A helical minibinder for a Variovorax surface-adhesin protein E-like domain

The target, a surface-adhesin protein E-like domain-containing protein from Variovorax sp.: MQISYRASTCLFLLCGALTAQAGWFTVAGIAGDDRGDYVQVDPVTLRFDGALRWLDVRVSRAAERTSTEGVRFRSFQGVAEVDCSASTARYVSATFHAEPHFAGAPIARFDYPRDRVRPMAFRQIEGNVSARVVRAACAVEPPGSDPTPSGEGPVGPDRGSAR

The starting binder, 81 residues long: QEEEEEEEEEEEQEKKLKRAQKLLQALQEMIDEDEEEEEDEEDEEEKKKRREKKKKKAKLLKLYKEEAKKLIQRFVKKLSQ

Modelled complex:
């Protein structure tokens, strides 16, 4: 279980390309719309643990809003935790920006523990977007459902049980 | 030894990208399921609103499919390095 620093070099080059092309997929609204709300997810950030999923989500708002923590923002990015057994989602963390389109430096950042649930809700955005994201994240097969090449599968009967 | 770690990293990255593709497909398919599903005792005004909403969805789905294609092209290009 060792990670090669050569992969870090490749990630640097790919990170530059992803930054230039944006790795975000739009699930509501129109990307870059100055006058509209839009919601995006980063599909390569999808992670699994049993019935749980995590996914990066970001929201740009048409107008300034105030968060529950009192932050005045136009956009934010967060990590959503989806509970597929309950069909719900909450934010684990969020980073807020004063400008739309996630521009500028973050102006605030919060972690949301389970005893202070922040539901993943997209208030005043048409289309029941939260339910779509939850259902889609839960429809993806978790790791280990792919057949692994059995490199040393059963070699036949009569083999010793070497372990 | 470094070669085996690189091969495992590439295989894991490929699986990650394939799951990202499946997530994109699921997200696009779920947009059709939200509205106008079968409560169709509607007058003509509501039918017109439903058609306009359906046209908006089709336009957005087209945009999202273009976006997904670009993302998938980037994933595939990365895998072919």
């Amino acid at each position: 279980m060792q990670i090669s620093y050569r992969a870090s070099t490749c990630l640097f080059l790919l990170c530059g390309a992803l930054t230039a092309q944006a790795g975000w997929f739009t699930v509501a609204g129109i990307a870059g719309d100055d006058r509209g709300d839009y919601v995006q997810v980063d599909p390569v950030t999808l992670r699994f643990d049993g019935a749980l999923r995590w996914l990066d989500v970001r929201v740009s708002r048409a107008a300034e809003r105030t968060s529950t923590e009192g932050v005045r923002f136009r956009s934010f990015q967060g990590v959503a935790e989806v509970d597929c057994s309950a069909s719900t989602a909450r934010y684990v963390s969020a980073t807020f920006h004063a400008e739309p389109h996630f521009a500028g430096a973050p102006i605030a950042r919060f972690d949301y523990p389970r005893d202070r649930v922040r539901p993943m809700a997209f208030r005043q955005i048409e289309g029941n977007v939260s339910a779509r994201v939850v259902r889609a994240a839960c429809a993806v097969e978790p790791p280990g459902s792919d057949p692994t090449p059995s490199g040393e599968g059963p070699v036949g009967p009569d083999r010793g049980s070497a372990r | 030894q470094e070669e085996e770690e690189e091969e495992e990293e590439e295989e894991e990255q490929e699986k990650k990208l394939k799951r990202a593709q499946k997530l994109l497909q699921a997200l696009q398919e779920m947009i059709d399921e939200d509205e106008e599903e079968e409560e169709d005792e509607e007058d003509e005004e509501e039918k017109k609103k439903r058609r306009e909403k359906k046209k908006k969805k089709a336009k957005l789905l087209k945009l999202y499919k273009e976006e997904a294609k670009k993302l998938i092209q980037r994933f595939v290009k990365k895998l072919s390095q």

The target offers a largely hydrophobic site between a strand (F25 to A28), a helical turn (P43, V44) and a helix carrying R132, R135 and A136. Binder helix 1 lies across it, with L23, L24 and L27 in the middle, while helix 2 presents Y64, E67 and L71 to the target strand. All structures and binding effects here are computed, not measured. Each trial makes substitutions in the template, the best binder so far.

Trial 1. A20→D with L60→R brings a steep decline in predicted affinity from the template. Binder A20 sits against target P43 and V44, and binder L60 against target I30, but the variant has no reliable pose. Both substitutions put charge on nonpolar surface, and burying the aspartate could be especially costly. Neither is kept.

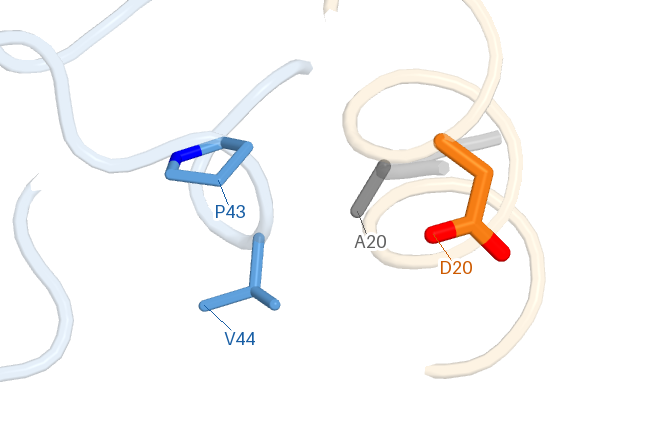
A20→D near target P43 and V44, overlaid on the template's pose, with the old side chain gray, the new one orange and target residues blue. Dashes in these pictures mark polar contacts in a single prediction; the text goes by what most predictions agree on, which may be fewer bonds.

Trial 2. With E11→K and F75→W applied, predicted binding is enhanced. Binder position 11 makes no lasting contact as either residue. On helix 2, F75 reaches only target V44, whereas tryptophan covers P43 as well. The broader ring is the likelier source of the gain, though the charge reversal comes with it. Both substitutions enter the template.

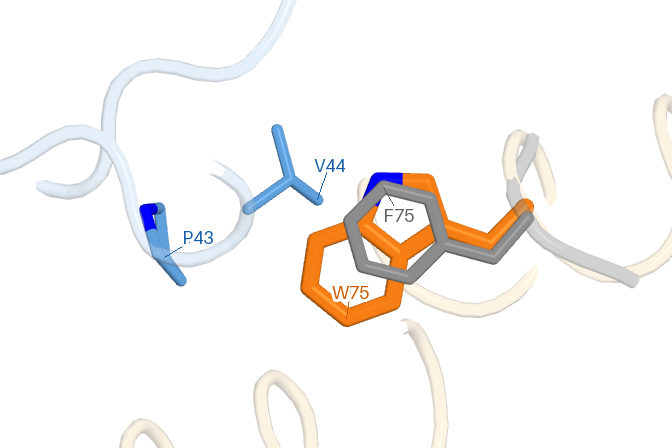
F75→W with target P43 and V44.

Trial 3. If I31→L, L63→M, E67→I and L71→M go ahead, the template is expected to remain the better binder by far. No dependable pose emerges. In the template, binder I31 rests on target R132, L63 on target I30, and L71 on target G23 and F25. Binder E67 hydrogen-bonds to both the backbone and side chain of target T26. Isoleucine cannot make those bonds, a plausible cost, though the other changes may contribute.

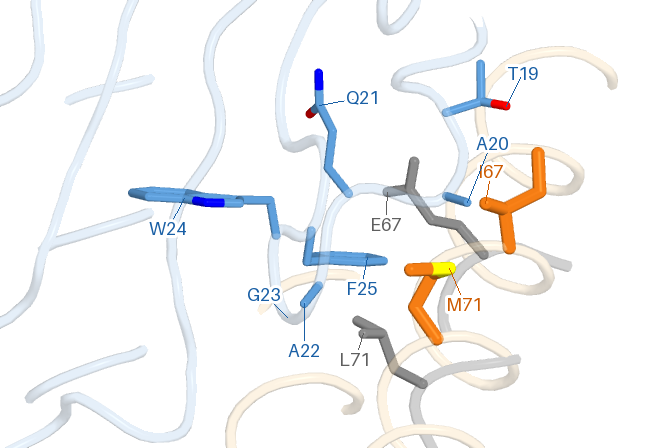
E67→I and L71→M, overlaid on the template's pose, near target G23, W24 and F25.

Trial 4. What K22→R and L24→F do, in the prediction, is sharply reduce binding. Binder K22 lies against target V140, and binder L24 fits between target F25 and P43. The variant cannot be placed with confidence. Arginine preserves the charge, so I suspect the rigid phenyl ring of crowding a space suited to leucine.

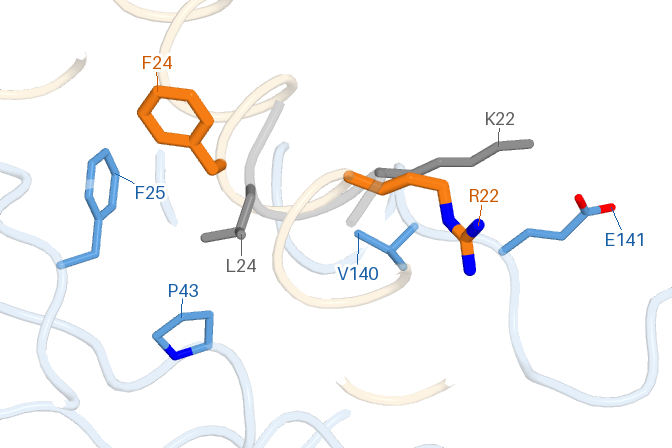
L24→F and K22→R with target F25, P43, V140 and E141.

Trial 5. It seems that R19→M and W75→V, placed in the template, are highly unfavorable to predicted binding. Methionine keeps the arginine's contacts with target F48 and P143 but misses V140. Valine at 75 no longer reaches target P43 or V44, and binder Q28 leaves target F25. Losing the ring's cover fits the reading of trial 2, although the two substitutions cannot be separated.

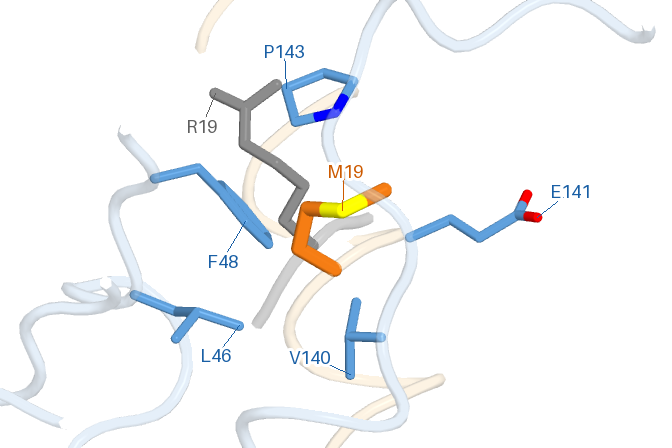
R19→M near target F48, V140 and P143, with the template laid onto the variant's pose.

Trial 6. The L23→F, L71→V variant, set against the template, is predicted to be a weaker binder. Binder L23 sits in a pocket of target P43, L46, L55, A136 and V140. Phenylalanine adds target V41 and A137 but gives up V140, while the shorter valine at 71 keeps target G23 and loses F25. Reaching further into the pocket evidently brings no net benefit in this pairing, and the template stands.

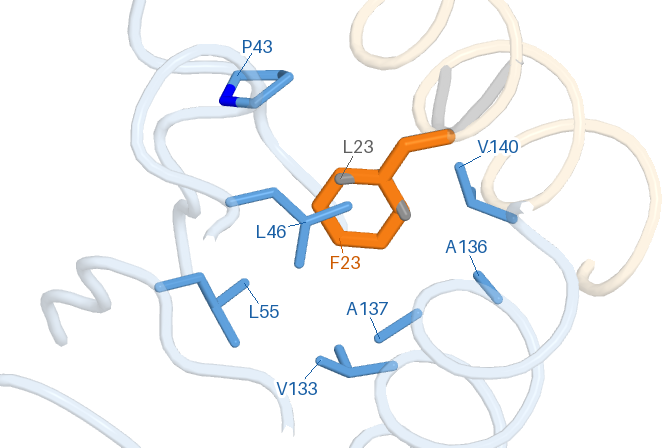
L23→F among target P43, L46, L55, A136, A137 and V140.

Trial 7. For L17→Y, L23→Q, E33→M and L60→M, predicted affinity falls far below the template's. There is no trustworthy pose. In the template, binder L17 grazes target V44, E33 forms a salt bridge with target R135, and L60 touches target I30. Methionine cannot make that salt bridge, but my main suspect is glutamine at 23, which would bury an amide in the hydrophobic pocket.

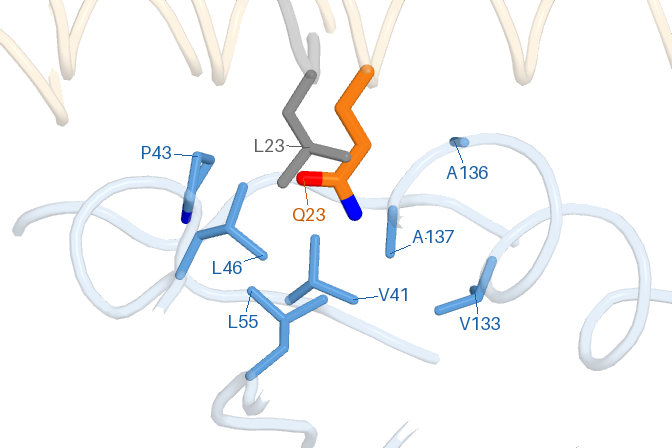
L23→Q, overlaid on the template's pose, among target P43, L46, L55 and A136.

Trial 8. With R19→K, A20→V, A26→G and L71→M applied, modelled binding is greatly reduced. Without a credible pose, only the old contacts guide us. Binder R19 lies along target F48, V140 and P143, and L71 on target G23 and F25. The binder's alanines fit closely, A20 against target P43 and V44, and A26 against target A136. Valine may be too bulky at 20, and glycine tends to loosen a helix.

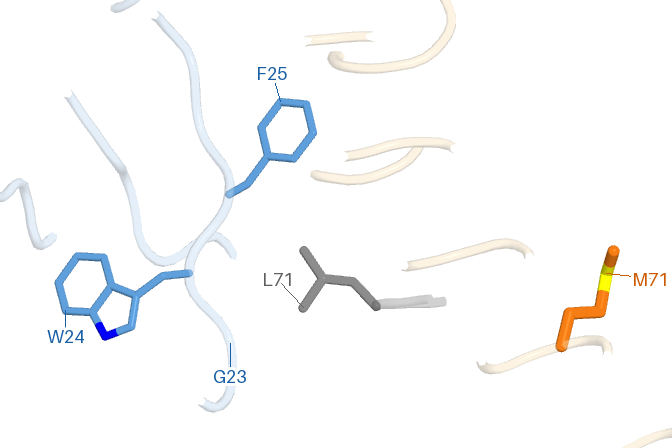
L71→M, overlaid on the template's pose, beside target G23, W24 and F25.

Trial 9. If R19→T, M30→A, A68→M and R74→K go ahead, the template should bind much better than the variant. The pose shifts. Threonine touches target L46 and F48, losing V140 and P143. Alanine at 30 keeps target R132, loses A136 and makes a backbone hydrogen bond to R135. Lysine at 74 drops a marginal contact. Position 68 moves from target F25 to P43 and V44, suggesting that methionine's bulk displaces the binder. Binder L27 and I31 find new contacts, but L23 loses target L55, Q28 loses target F25, and L60 loses target I30.

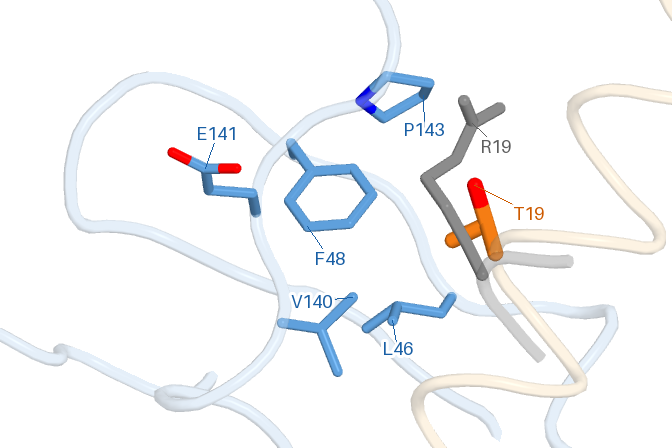
R19→T near target L46, F48, V140 and P143.

Trial 10. L23→V and M30→R together cut predicted binding severely. The variant settles into no convincing pose. Valine is shorter than leucine and may underfill the central pocket. Binder M30 lies against target R132, R135 and A136, so an arginine there would face like charges.

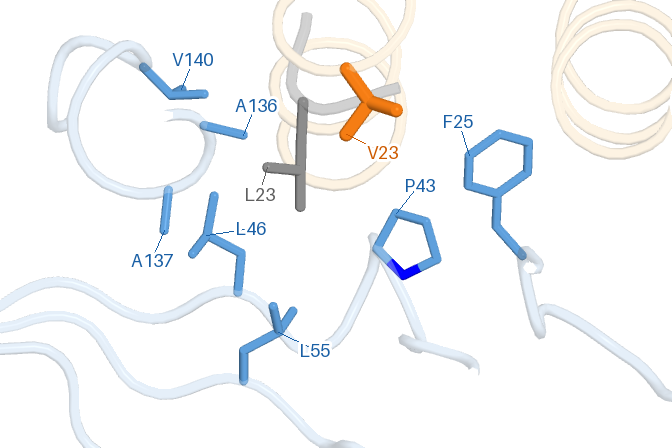
L23→V, overlaid on the template's pose, among target P43, L46, L55, A136 and V140.

Trial 11. Placed in the template, I31→L and L71→T appear strongly unfavorable to computed binding. Leucine at 31 still meets target R132, while threonine at 71 keeps target F25 but loses G23. The effects spread, with binder L24 leaving target P43, and binder L27 and Q28 leaving target F25. These modest changes on either flank seem to loosen the central packing.

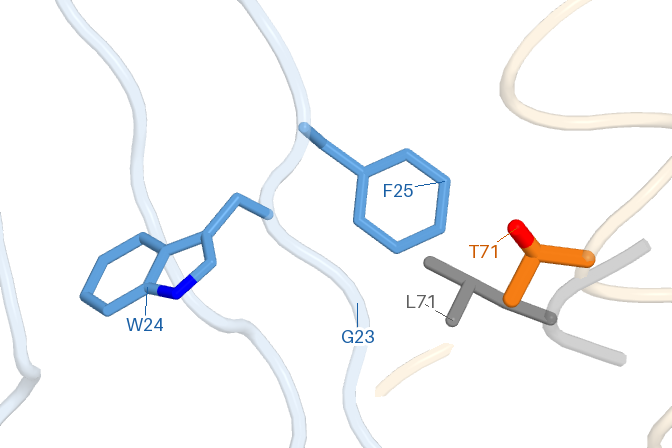
L71→T beside target G23, W24 and F25.

Trial 12. The K16→Y, L23→I, A68→P, L71→M variant is predicted to be a far weaker binder than the template. Its pose is uncertain. Tyrosine replaces a lysine that touches target V44, and isoleucine changes the shape filling the pocket. Proline at 68 is the most obvious hazard, since it would probably disrupt helix 2 just where binder A68 and L71 meet target F25.

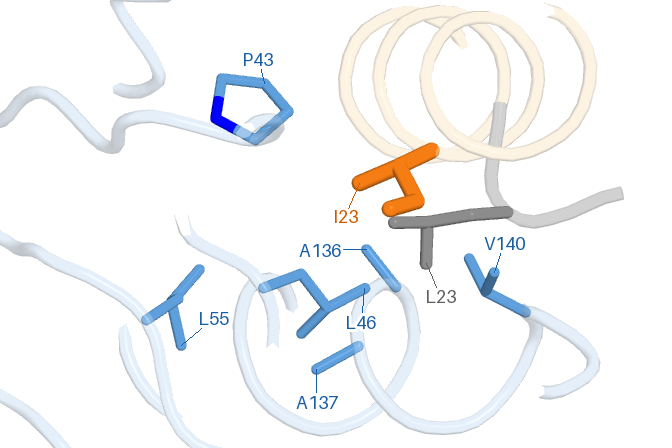
L23→I among target P43, L46, L55, A136 and V140.

Trial 13. With M30→I, L60→M, W75→Y and K77→S, predicted affinity shows no real departure from the template. Isoleucine preserves the contacts with target R132, R135 and A136. Methionine at 60 leaves target I30 and only brushes G29, tyrosine keeps target V44 without P43, and position 77 stays clear of the interface. Binder Q28 loses target F25, but I31 gains it, binder E35 forms a salt bridge with target R132, and binder K16 is no longer close to target R47. Gains and losses may cancel, and the template is unchanged.

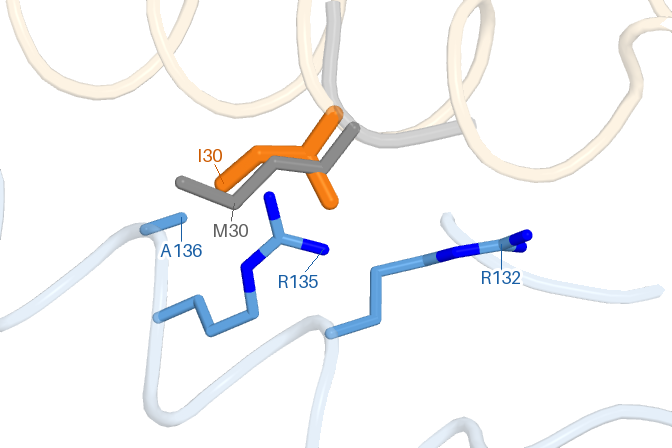
M30→I with target R132, R135 and A136.

Trial 14. With M30→Y and L71→E applied, binding is expected to drop steeply. No reliable pose is found. Glutamate would put a charge against target G23 and F25, where leucine offers a nonpolar surface, and tyrosine may be too large to sit beside target R132 and R135. Either could account for the loss.

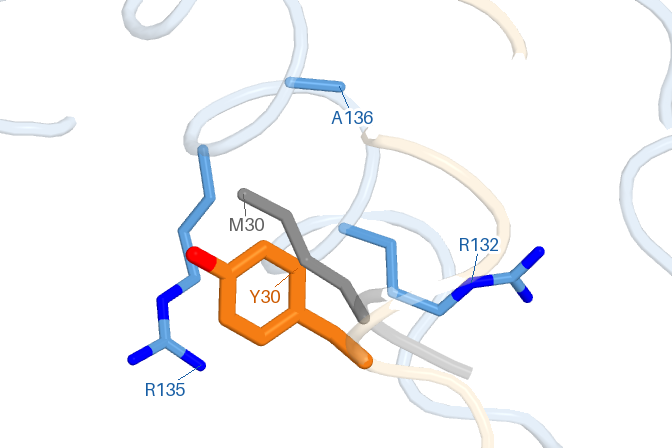
M30→Y with target R132, R135 and A136.

Trial 15. If K16→I, L17→Y, M30→A and R74→M go ahead, the template is predicted to be outperformed. Isoleucine keeps the contact with target V44 and removes a positive charge near target R47. Tyrosine rests on V44, which leucine only grazed. Alanine at 30 retains just target R132, and methionine at 74 skims target G23. Binder I31 gains target V27 and binder K56 pairs with target E126, while binder R19 loses target V140. Better cover of V44 and less repulsion plausibly explain the gain, though no substitution is isolated. All four are kept, and their success suggests that L17→Y and M30→A were not the main problems in trials 7 and 9.

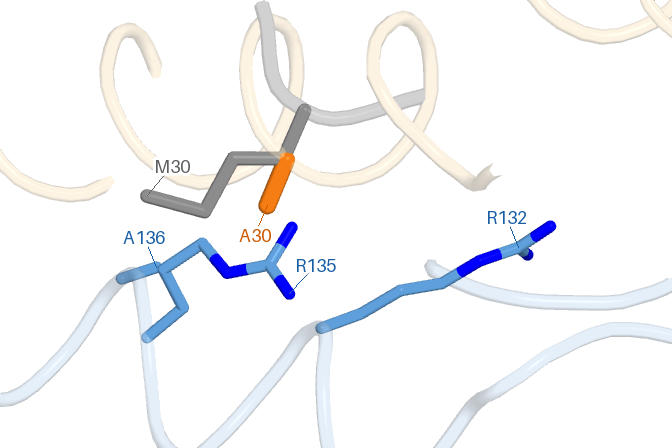
M30→A with target R132, R135 and A136.

The best design overall combines E11→K, K16→I, L17→Y, M30→A, R74→M and F75→W. It has a confidently modelled interface and is predicted to bind far better than the starting design.

Its sequence: QEEEEEEEEEKEQEKIYKRAQKLLQALQEAIDEDEEEEEDEEDEEEKKKRREKKKKKAKLLKLYKEEAKKLIQMWVKKLSQ

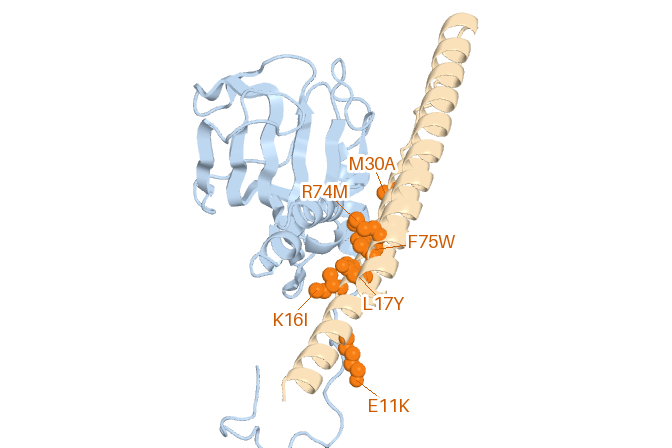
The final complex, with the target pale blue, the binder pale orange and side chains that differ from the start shown as orange spheres.

The predictions favor a closely fitted hydrophobic center, with binder L23 in the pocket, L24 and L27 on target F25, and alanines at 20, 26 and 68. Along the target strand they favor keeping binder Y64 and E67, with their hydrogen bonds, and L71. Every variant replacing L23 or L71 fares worse, as does every one replacing R19, though always alongside other substitutions.

The predicted gains appear to come from the rim around target P43 and V44, with a large aromatic at binder position 75, tyrosine at 17 and an uncharged, hydrophobic residue at 16. Binder position 30 accepts alanine, isoleucine or methionine, and the final design pairs its D34 with target R132 and its K56 with target E126. The results argue against polar or charged groups on the hydrophobic center, positive charge beside the target's arginines, extra bulk at the close-fitting alanines, and glycine or proline within the contacting helices.